The target is a response regulatory domain-containing protein from Chloroflexota, and the sequence used may represent just one of its domains.

Target sequence: MSQPYAIVIEDDPQLSLIYITALQQAGFDAALDVNGDQYMTLLSAAEPDLVILDLHLPYADSGGVFDAIRAAAPKATIVVVTADFVKAKLFEGQADHVLIKPVSTGRLIRIAKAARGLE

The site centres on the target helix Y39–A45 and the loop after it, which carries A46, E47 and D49. Nearby lie Y5, the D29–D33 strand, D37, Q38, A72 and A73. The binder is an antibody Fv, numbered sequentially along each chain.

Starting design: VH: QVQLQQPGADLVRPGVSVKLSCKASGYTFTRYGLNWVKQRPGQGLEWIGMIIIRTDDVRLSQKFKDKATLTVDKSSSTAYMQLSSPTSEDSAVYYCARLQLPPLKQTYWGQGTLVTVSA VL: DIVLTQSPASLTVSLGQRATISCRASKSVPEGFSPISEWYQQKPGQPPKLLIYRASNLASGIPARFSGSGSRTDFTLTINPVEADDVATYYCQQIDEFGSTFGGGTKLEIK

The two are predicted to dock like this:
Amino acid sequence: MSQPYAIVIEDDPQLSLIYITALQQAGFDAALDVNGDQYMTLLSAAEPDLVILDLHLPYADSGGVFDAIRAAAPKATIVVVTADFVKAKLFEGQADHVLIKPVSTGRLIRIAKAARGLE
Amino acid sequence: QVQLQQPGADLVRPGVSVKLSCKASGYTFTRYGLNWVKQRPGQGLEWIGMIIIRTDDVRLSQKFKDKATLTVDKSSSTAYMQLSSPTSEDSAVYYCARLQLPPLKQTYWGQGTLVTVSA
Amino acid sequence: DIVLTQSPASLTVSLGQRATISCRASKSVPEGFSPISEWYQQKPGQPPKLLIYRASNLASGIPARFSGSGSRTDFTLTINPVEADDVATYYCQQIDEFGSTFGGGTKLEIK
Repeated sequence: MSQPYAIVIEDDPQLSLIYITALQQAGFDAALDVNGDQYMTLLSAAEPDLVILDLHLPYADSGGVFDAIRAAAPKATIVVVTADFVKAKLFEGQADHVLIKPVSTGRLIRIAKAARGLE
Repeated sequence: QVQLQQPGADLVRPGVSVKLSCKASGYTFTRYGLNWVKQRPGQGLEWIGMIIIRTDDVRLSQKFKDKATLTVDKSSSTAYMQLSSPTSEDSAVYYCARLQLPPLKQTYWGQGTLVTVSA
Repeated sequence: DIVLTQSPASLTVSLGQRATISCRASKSVPEGFSPISEWYQQKPGQPPKLLIYRASNLASGIPARFSGSGSRTDFTLTINPVEADDVATYYCQQIDEFGSTFGGGTKLEIK
């Protein structure tokens, strides 16, 4: 049985470390896309089981990134993270989870474990 | 067990396009991307391109954009690389490979197809 | 397009000694929990075998005498101690948003 795989798209190094650590605690191998420009390369390697997408990406269109992830990994749990309530509303009903910053580590771990189907 | 099967050799006339095959087994074909790598006799490795099998999205090295076409047949779990207008410079071993990015633990390579373009 | 320059092109060492292979990128390679820099071993007539992933992590089934280090533009593969089975050509690889490139290779020989 292969270890579940996650992608984190986040430009803040402290937040990315927090998210990756939470995913690792939930049993995921995690890969990081700092600038929103590595996600297609990461998707080309393997379909992730979970994606954390920070909507604030200085060099990328977060809507375009979301659409690409959904197309390449239709079964992945997509967790959208943002401090922007307006952007959060745009992704409700599309993303599996929409979380407002600051994000609870405990909540991330629970979401990640649920995405593994742990029973 | 993961296997990528390639024919051992192909003799090709100059100018006549050739389509190399890579049959995958032992894993869910659409879940992983597939790469093609060229190696001329006694020379180093050259990345040709990769395909995201679920979406058919292709990225090619700039050197190969007018030389190689990457396709897949999902129903037979077979990837293809077509070489257009072969010349003697195209004589090489061609590998297909499942090159996985982090959190990868290993890669899987075909045994390679030796393409010889006769003068 | 990132160019990977490996040095030396060939290396001869005695059994039990340390071998060091360098790989230098023309532009910075992405860092963090997903650095995309790999080391491969290739023996004649065989496809490449992954040794090190993400610059410093030992691939499954690879002996601990192989190690990798480095970041950004400078990466190193170290073999210590060198054993007879290590006679091979070694390649570094990087992956970025446009694709991938390999270093030119380093042949390791035992004296």

All structures and outcomes here are computed, with no binding measurements behind them. Each variant is built on and compared with the reference, the best design so far.

## Variant 1

Heavy-chain Y32F and R54Y together rank far better and give the new reference. In CDR-H1, F32 rests on target A46 as the tyrosine did. In CDR-H2, R54 formed a salt bridge with target E47 and touched P74. Y54 instead hydrogen-bonds to the target's L43 backbone and packs against L43, A46, E47 and A73, while heavy-chain R31 gains a salt bridge to E47. The ring's broader fit is the likeliest source of the gain.

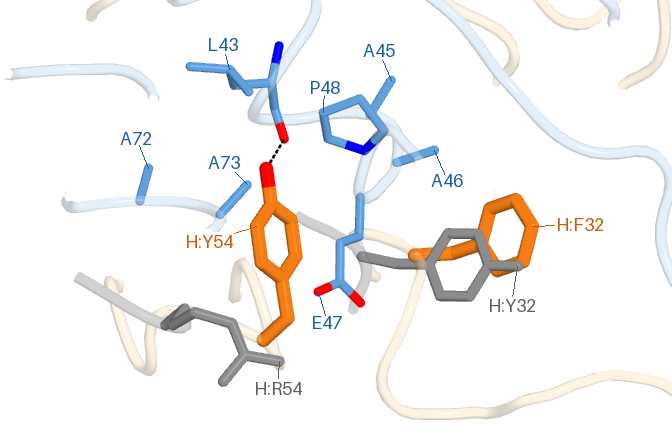
Heavy-chain R54Y and Y32F beside target L43, A46, E47 and A73, with old side chains gray, new ones orange and target residues blue. Dashes in these pictures mark polar contacts in a single prediction; a bond that most other predictions lack is treated as absent in the text.

## Variant 2

Heavy-chain Y54N, L101Y and L104V are predicted to be strongly deleterious. No reliable pose emerges. Asparagine probably cannot cover the patch Y54 occupies, though a tyrosine at CDR-H3 position 101 might also crowd target A45.

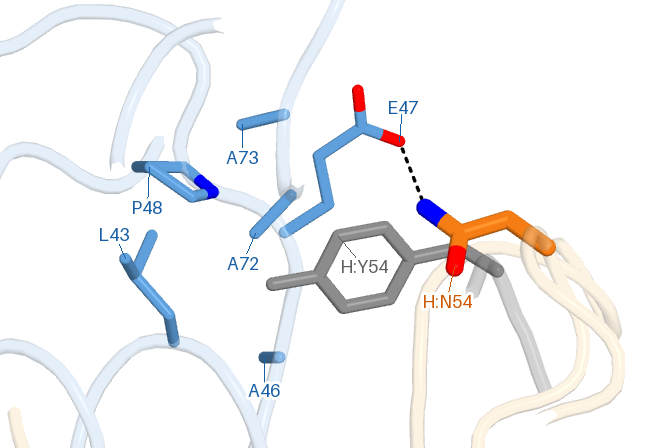
Heavy-chain Y54N near target L43, A46 and E47.

## Variant 3

Heavy-chain I52T with light-chain F33H is predicted to be neutral. T52 keeps the packing on target S44 and adds a hydrogen bond to its backbone, while H33, like F33, only grazes target D37. An added hydrogen bond need not pay, perhaps because its partners must first shed water.

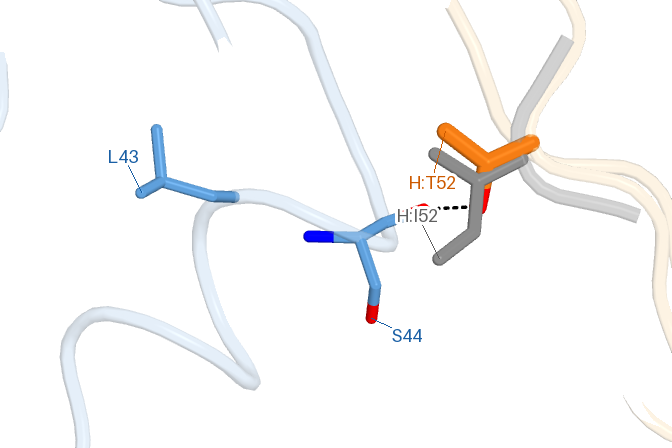
Heavy-chain I52T beside target L43 and S44.

## Variant 4

Heavy-chain R31I and P103R with light-chain G32A rank far worse. The complex cannot be modelled with confidence. Isoleucine cannot reproduce R31's salt bridges to target E47 and D49, and arginine replaces a proline that sat against target Y5 and D29. Either could matter.

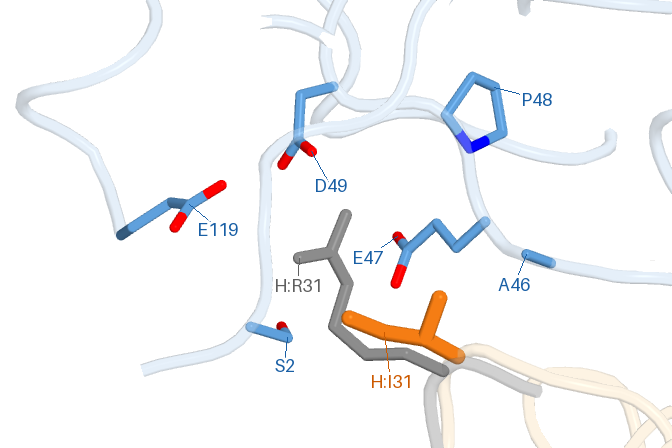
Heavy-chain R31I near target E47 and D49, with the variant laid onto the earlier pose.

## Variant 5

With heavy-chain F32L and T55S, the modelled interaction gets weaker. L32 still packs on target A46, and position 55 still only brushes target A72, so the contacts do not explain the decline.

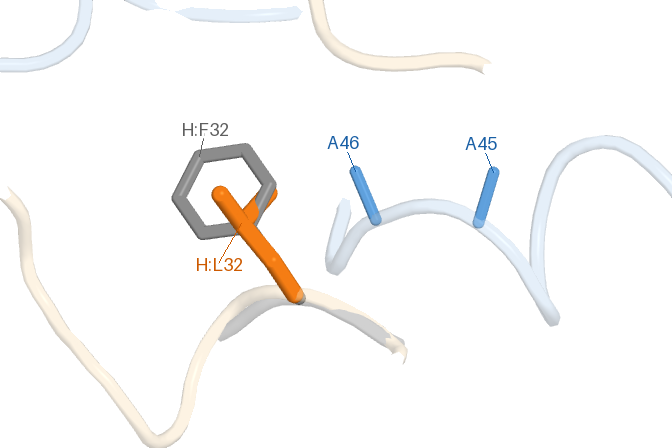
Heavy-chain F32L beside target A45 and A46.

## Variant 6

Heavy-chain L104H and light-chain D96H leave the ranking about level. H104 packs on and hydrogen-bonds to target D29, which leucine scarcely reached, and H96 stays marginal at target T41. Light-chain S34 loses its hydrogen bond to target Q38, possibly offsetting the gains.

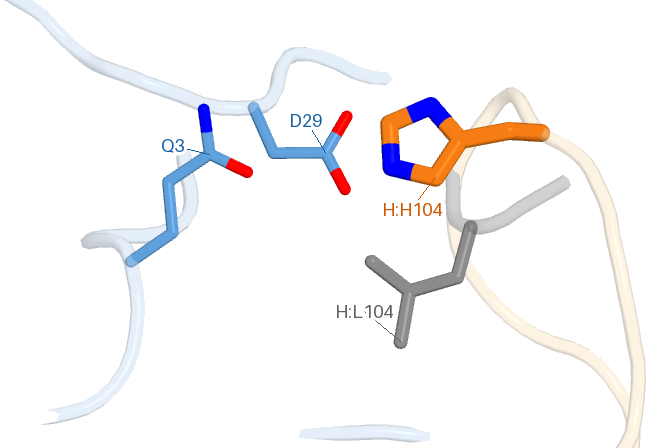
Heavy-chain L104H near target Q3 and D29, with the old binder laid onto the new pose.

## Variant 7

Heavy-chain Y54H and light-chain D96S make a much poorer predicted binder. H54 retains only the packing on target E47, and heavy-chain R31 loses its salt bridge to that residue. Light-chain position 96 remains peripheral, which suggests that the smaller ring is a poor substitute for tyrosine.

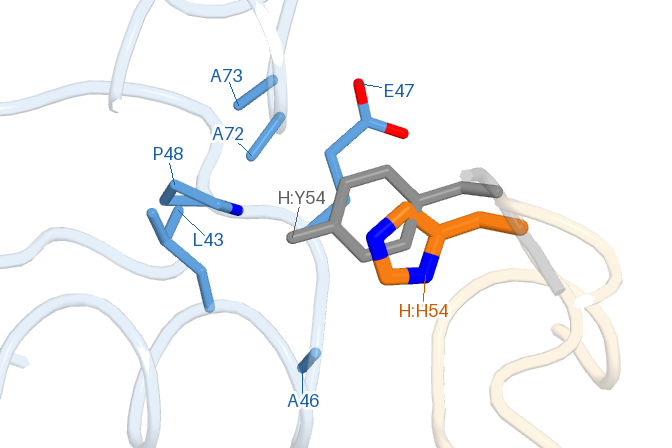
Heavy-chain Y54H near target L43, A46, E47 and A73.

## Variant 8

Heavy-chain R31W and G33R with light-chain G32T are predicted to impair binding severely. No dependable pose is found. Tryptophan removes the charge facing target E47 and D49. Heavy-chain G33 hydrogen-bonds backbone to backbone with target A45, an approach that may leave no room for arginine.

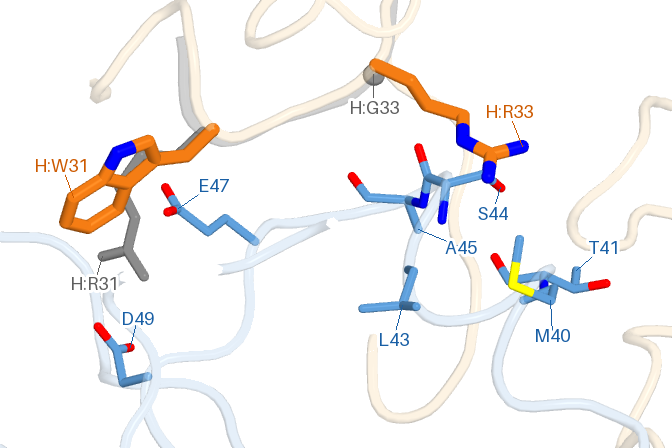
Heavy-chain R31W and G33R near target S44, A45, E47 and D49, with the variant laid onto the earlier pose.

## Variant 9

Heavy-chain I52R, P103D and L104F rank far below the reference. R52 keeps its contact with target S44 and reaches the A72 backbone. D103 trades target Y5 and D29 for A31, while F104 takes over both. Placing a carboxylate near target D29 may be costly, but nothing isolates that effect.

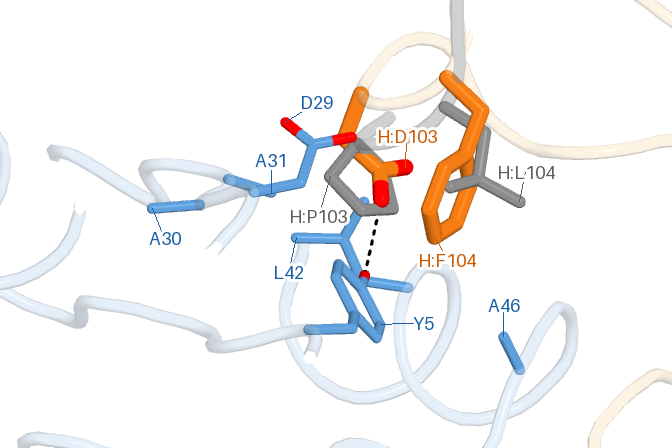
Heavy-chain P103D and L104F near target Y5, D29 and A31.

## Variant 10

Heavy-chain Y54E with light-chain G32N is predicted to be highly deleterious. The pose becomes uncertain. Glutamate removes the ring and brings negative charge toward target E47. However, every variant without a reliable pose since variant 4 also replaces light-chain G32. Although it hardly touches target D37, this glycine may matter for the shape of CDR-L1.

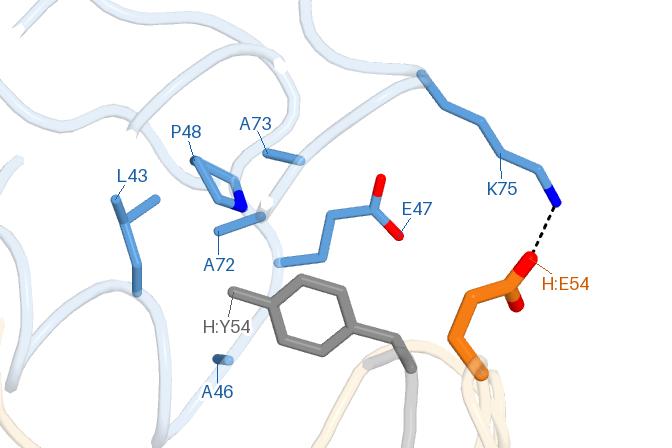
Heavy-chain Y54E near target L43, A46 and E47.

## Variant 11

Heavy-chain R31K and light-chain S34K leave predicted binding essentially unchanged. K31 keeps the hydrogen bonds to the target's E47 backbone and the salt bridge to D49, but drops the one to E47. K34 keeps its contacts with target Q38 and adds a backbone hydrogen bond with D37. Lysine appears to be an adequate stand-in for the arginine.

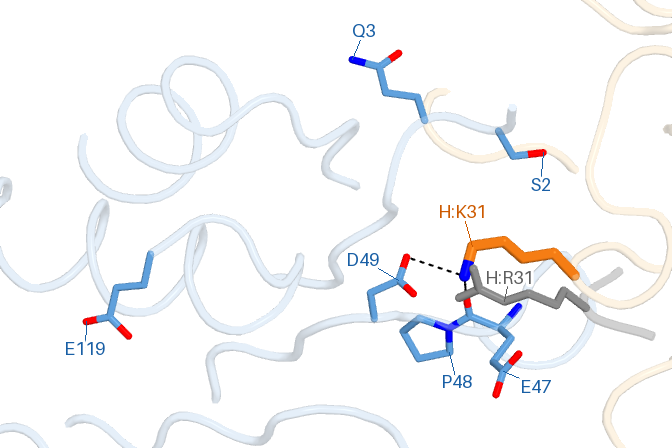
Heavy-chain R31K beside target E47 and D49.

## Variant 12

Heavy-chain R31K and L101V with light-chain I36T are predicted to improve binding, and this becomes the reference. K31 behaves as in variant 11. V101 packs on target Y5, A45 and A46, where leucine met only A45. T36 gives up packing on target T41 and just grazes Q38. The compact, branched valine plausibly fits better, though its contribution is not isolated.

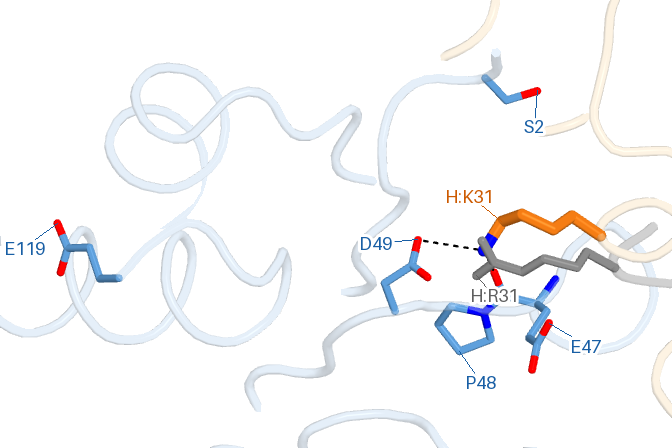
Heavy-chain R31K near target E47, P48 and D49.

## Variant 13

Heavy-chain G33T and I52H with light-chain I95Q rank about the same as the reference. T33 adds packing on target A45, both T33 and H52 gain hydrogen bonds to target S44, and Q95 makes only glancing contact. The pose shifts, however, separating heavy-chain V101 from target Y5 and heavy-chain Y54 from target A73. Gains and losses may cancel.

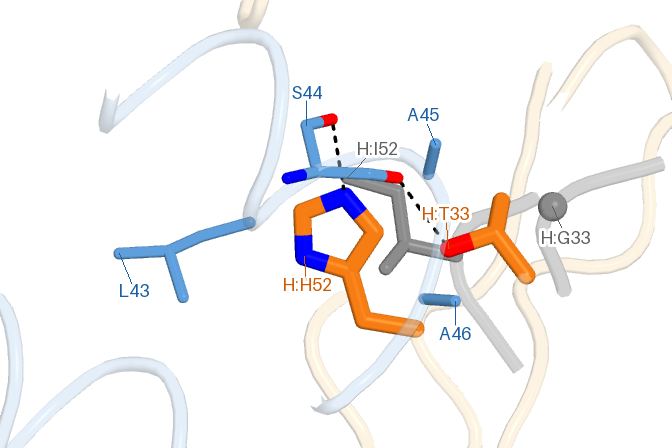
Heavy-chain G33T and I52H beside target S44 and A45.

## Variant 14

With heavy-chain M50Y and light-chain S34H, the modelled interaction gets much weaker. Y50 packs on target S44, which methionine only skimmed. H34 abandons backbone hydrogen bonds with target D37 and Q38 for contacts with A31 and L32. The larger rings may drive the accompanying shift in pose, which costs CDR-H3 contacts with target Y5, D29 and A30.

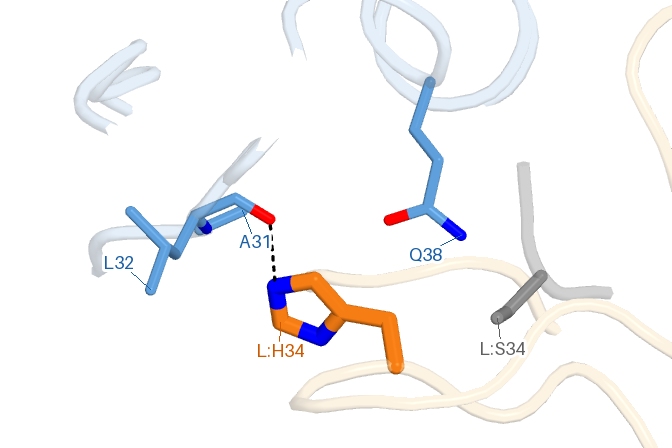
Light-chain S34H near target A31, L32 and Q38, with the old binder laid onto the new pose.

## Variant 15

Heavy-chain F32L and light-chain T36V rank far worse. V36 gains packing on target Q38 and T41, but heavy-chain L32 keeps only target A46, losing S2. CDR-H3 also loses contacts with target Y5, L42 and A45. Together with variant 5, this suggests that heavy-chain position 32 prefers an aromatic ring.

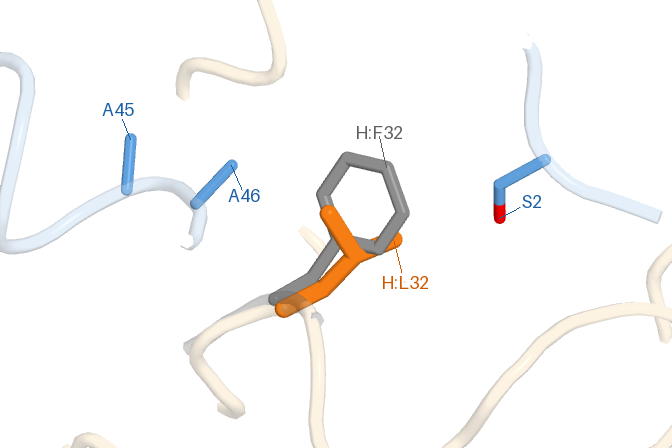
Heavy-chain F32L near target S2, A45 and A46.

## Variant 16

Heavy-chain Y27S and L104E with light-chain D96E give a far poorer predicted binder. S27 loses a faint contact with target S2, and E96 remains marginal. E104 no longer packs on target D29, perhaps through charge repulsion, and neighbouring CDR-H3 residues lose contacts with target L42 and A45.

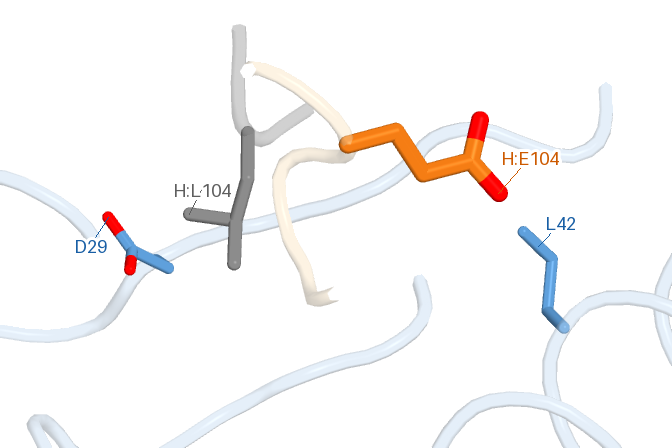
Heavy-chain L104E near target D29 and L42.

## Variant 17

Heavy-chain G33S with light-chain E97P is predicted to be beneficial and is carried forward. S33 preserves the backbone pairing with target A45, packs on it and hydrogen-bonds to the S44 backbone. In CDR-L3, P97 keeps the packing on target M40, but proline lacks an amide hydrogen and the backbone bond to T41 disappears. The small hydroxyl side chain may help, as may removing a charge beside target M40.

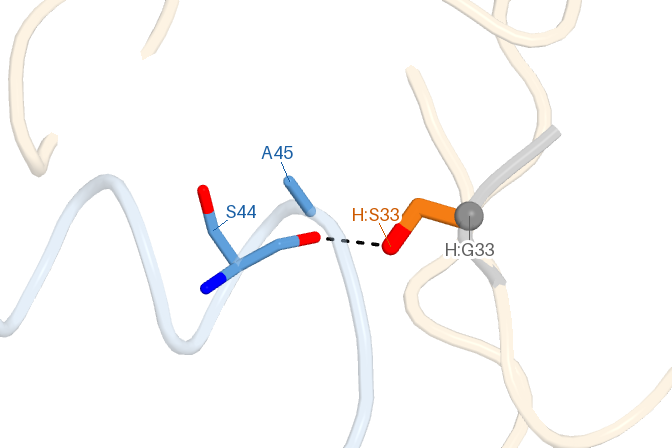
Heavy-chain G33S beside target S44 and A45.

## What the target wants

Variant 17 is the best design overall, ranking far above the start with a confidently predicted interface. It carries heavy-chain R31K, Y32F, G33S, R54Y and L101V, and light-chain I36T and E97P.

Final design: VH: QVQLQQPGADLVRPGVSVKLSCKASGYTFTKFSLNWVKQRPGQGLEWIGMIIIYTDDVRLSQKFKDKATLTVDKSSSTAYMQLSSPTSEDSAVYYCARLQVPPLKQTYWGQGTLVTVSA VL: DIVLTQSPASLTVSLGQRATISCRASKSVPEGFSPTSEWYQQKPGQPPKLLIYRASNLASGIPARFSGSGSRTDFTLTINPVEADDVATYYCQQIDPFGSTFGGGTKLEIK

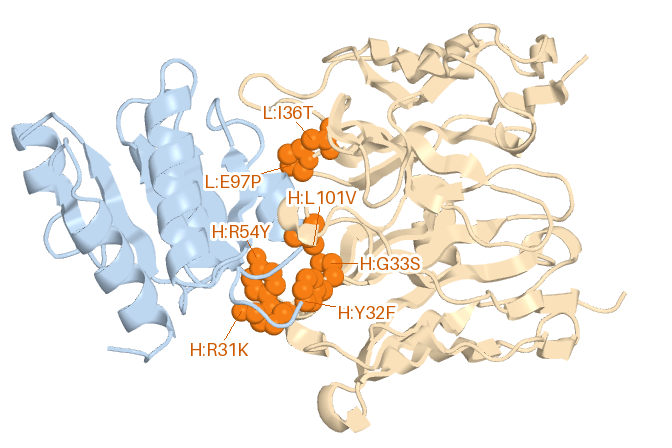
The final complex, with the target pale blue, the binder pale orange and side chains that differ from the start as orange spheres.

The predictions favor an interface carried mainly by the heavy chain, around the end of the target helix. Because the replacements come in groups, each preference is an inference. Heavy-chain position 54 favors tyrosine against target L43, A46, E47 and A73. Heavy-chain 31 favors lysine or arginine facing target E47 and D49, 32 an aromatic ring on target A46, and 33 a small residue such as serine against target S44 and A45. In CDR-H3, compact nonpolar V101 and P103 suit the surface around target Y5. The light chain supports these through packing on target M40 and T41 and hydrogen bonds to L32, D37 and Q38.

The predictions argue against acidic side chains near target D29 or E47, bulky ones at heavy-chain 33, and probably any replacement of light-chain G32. They also give little reward for extra contacts that displace those already in place.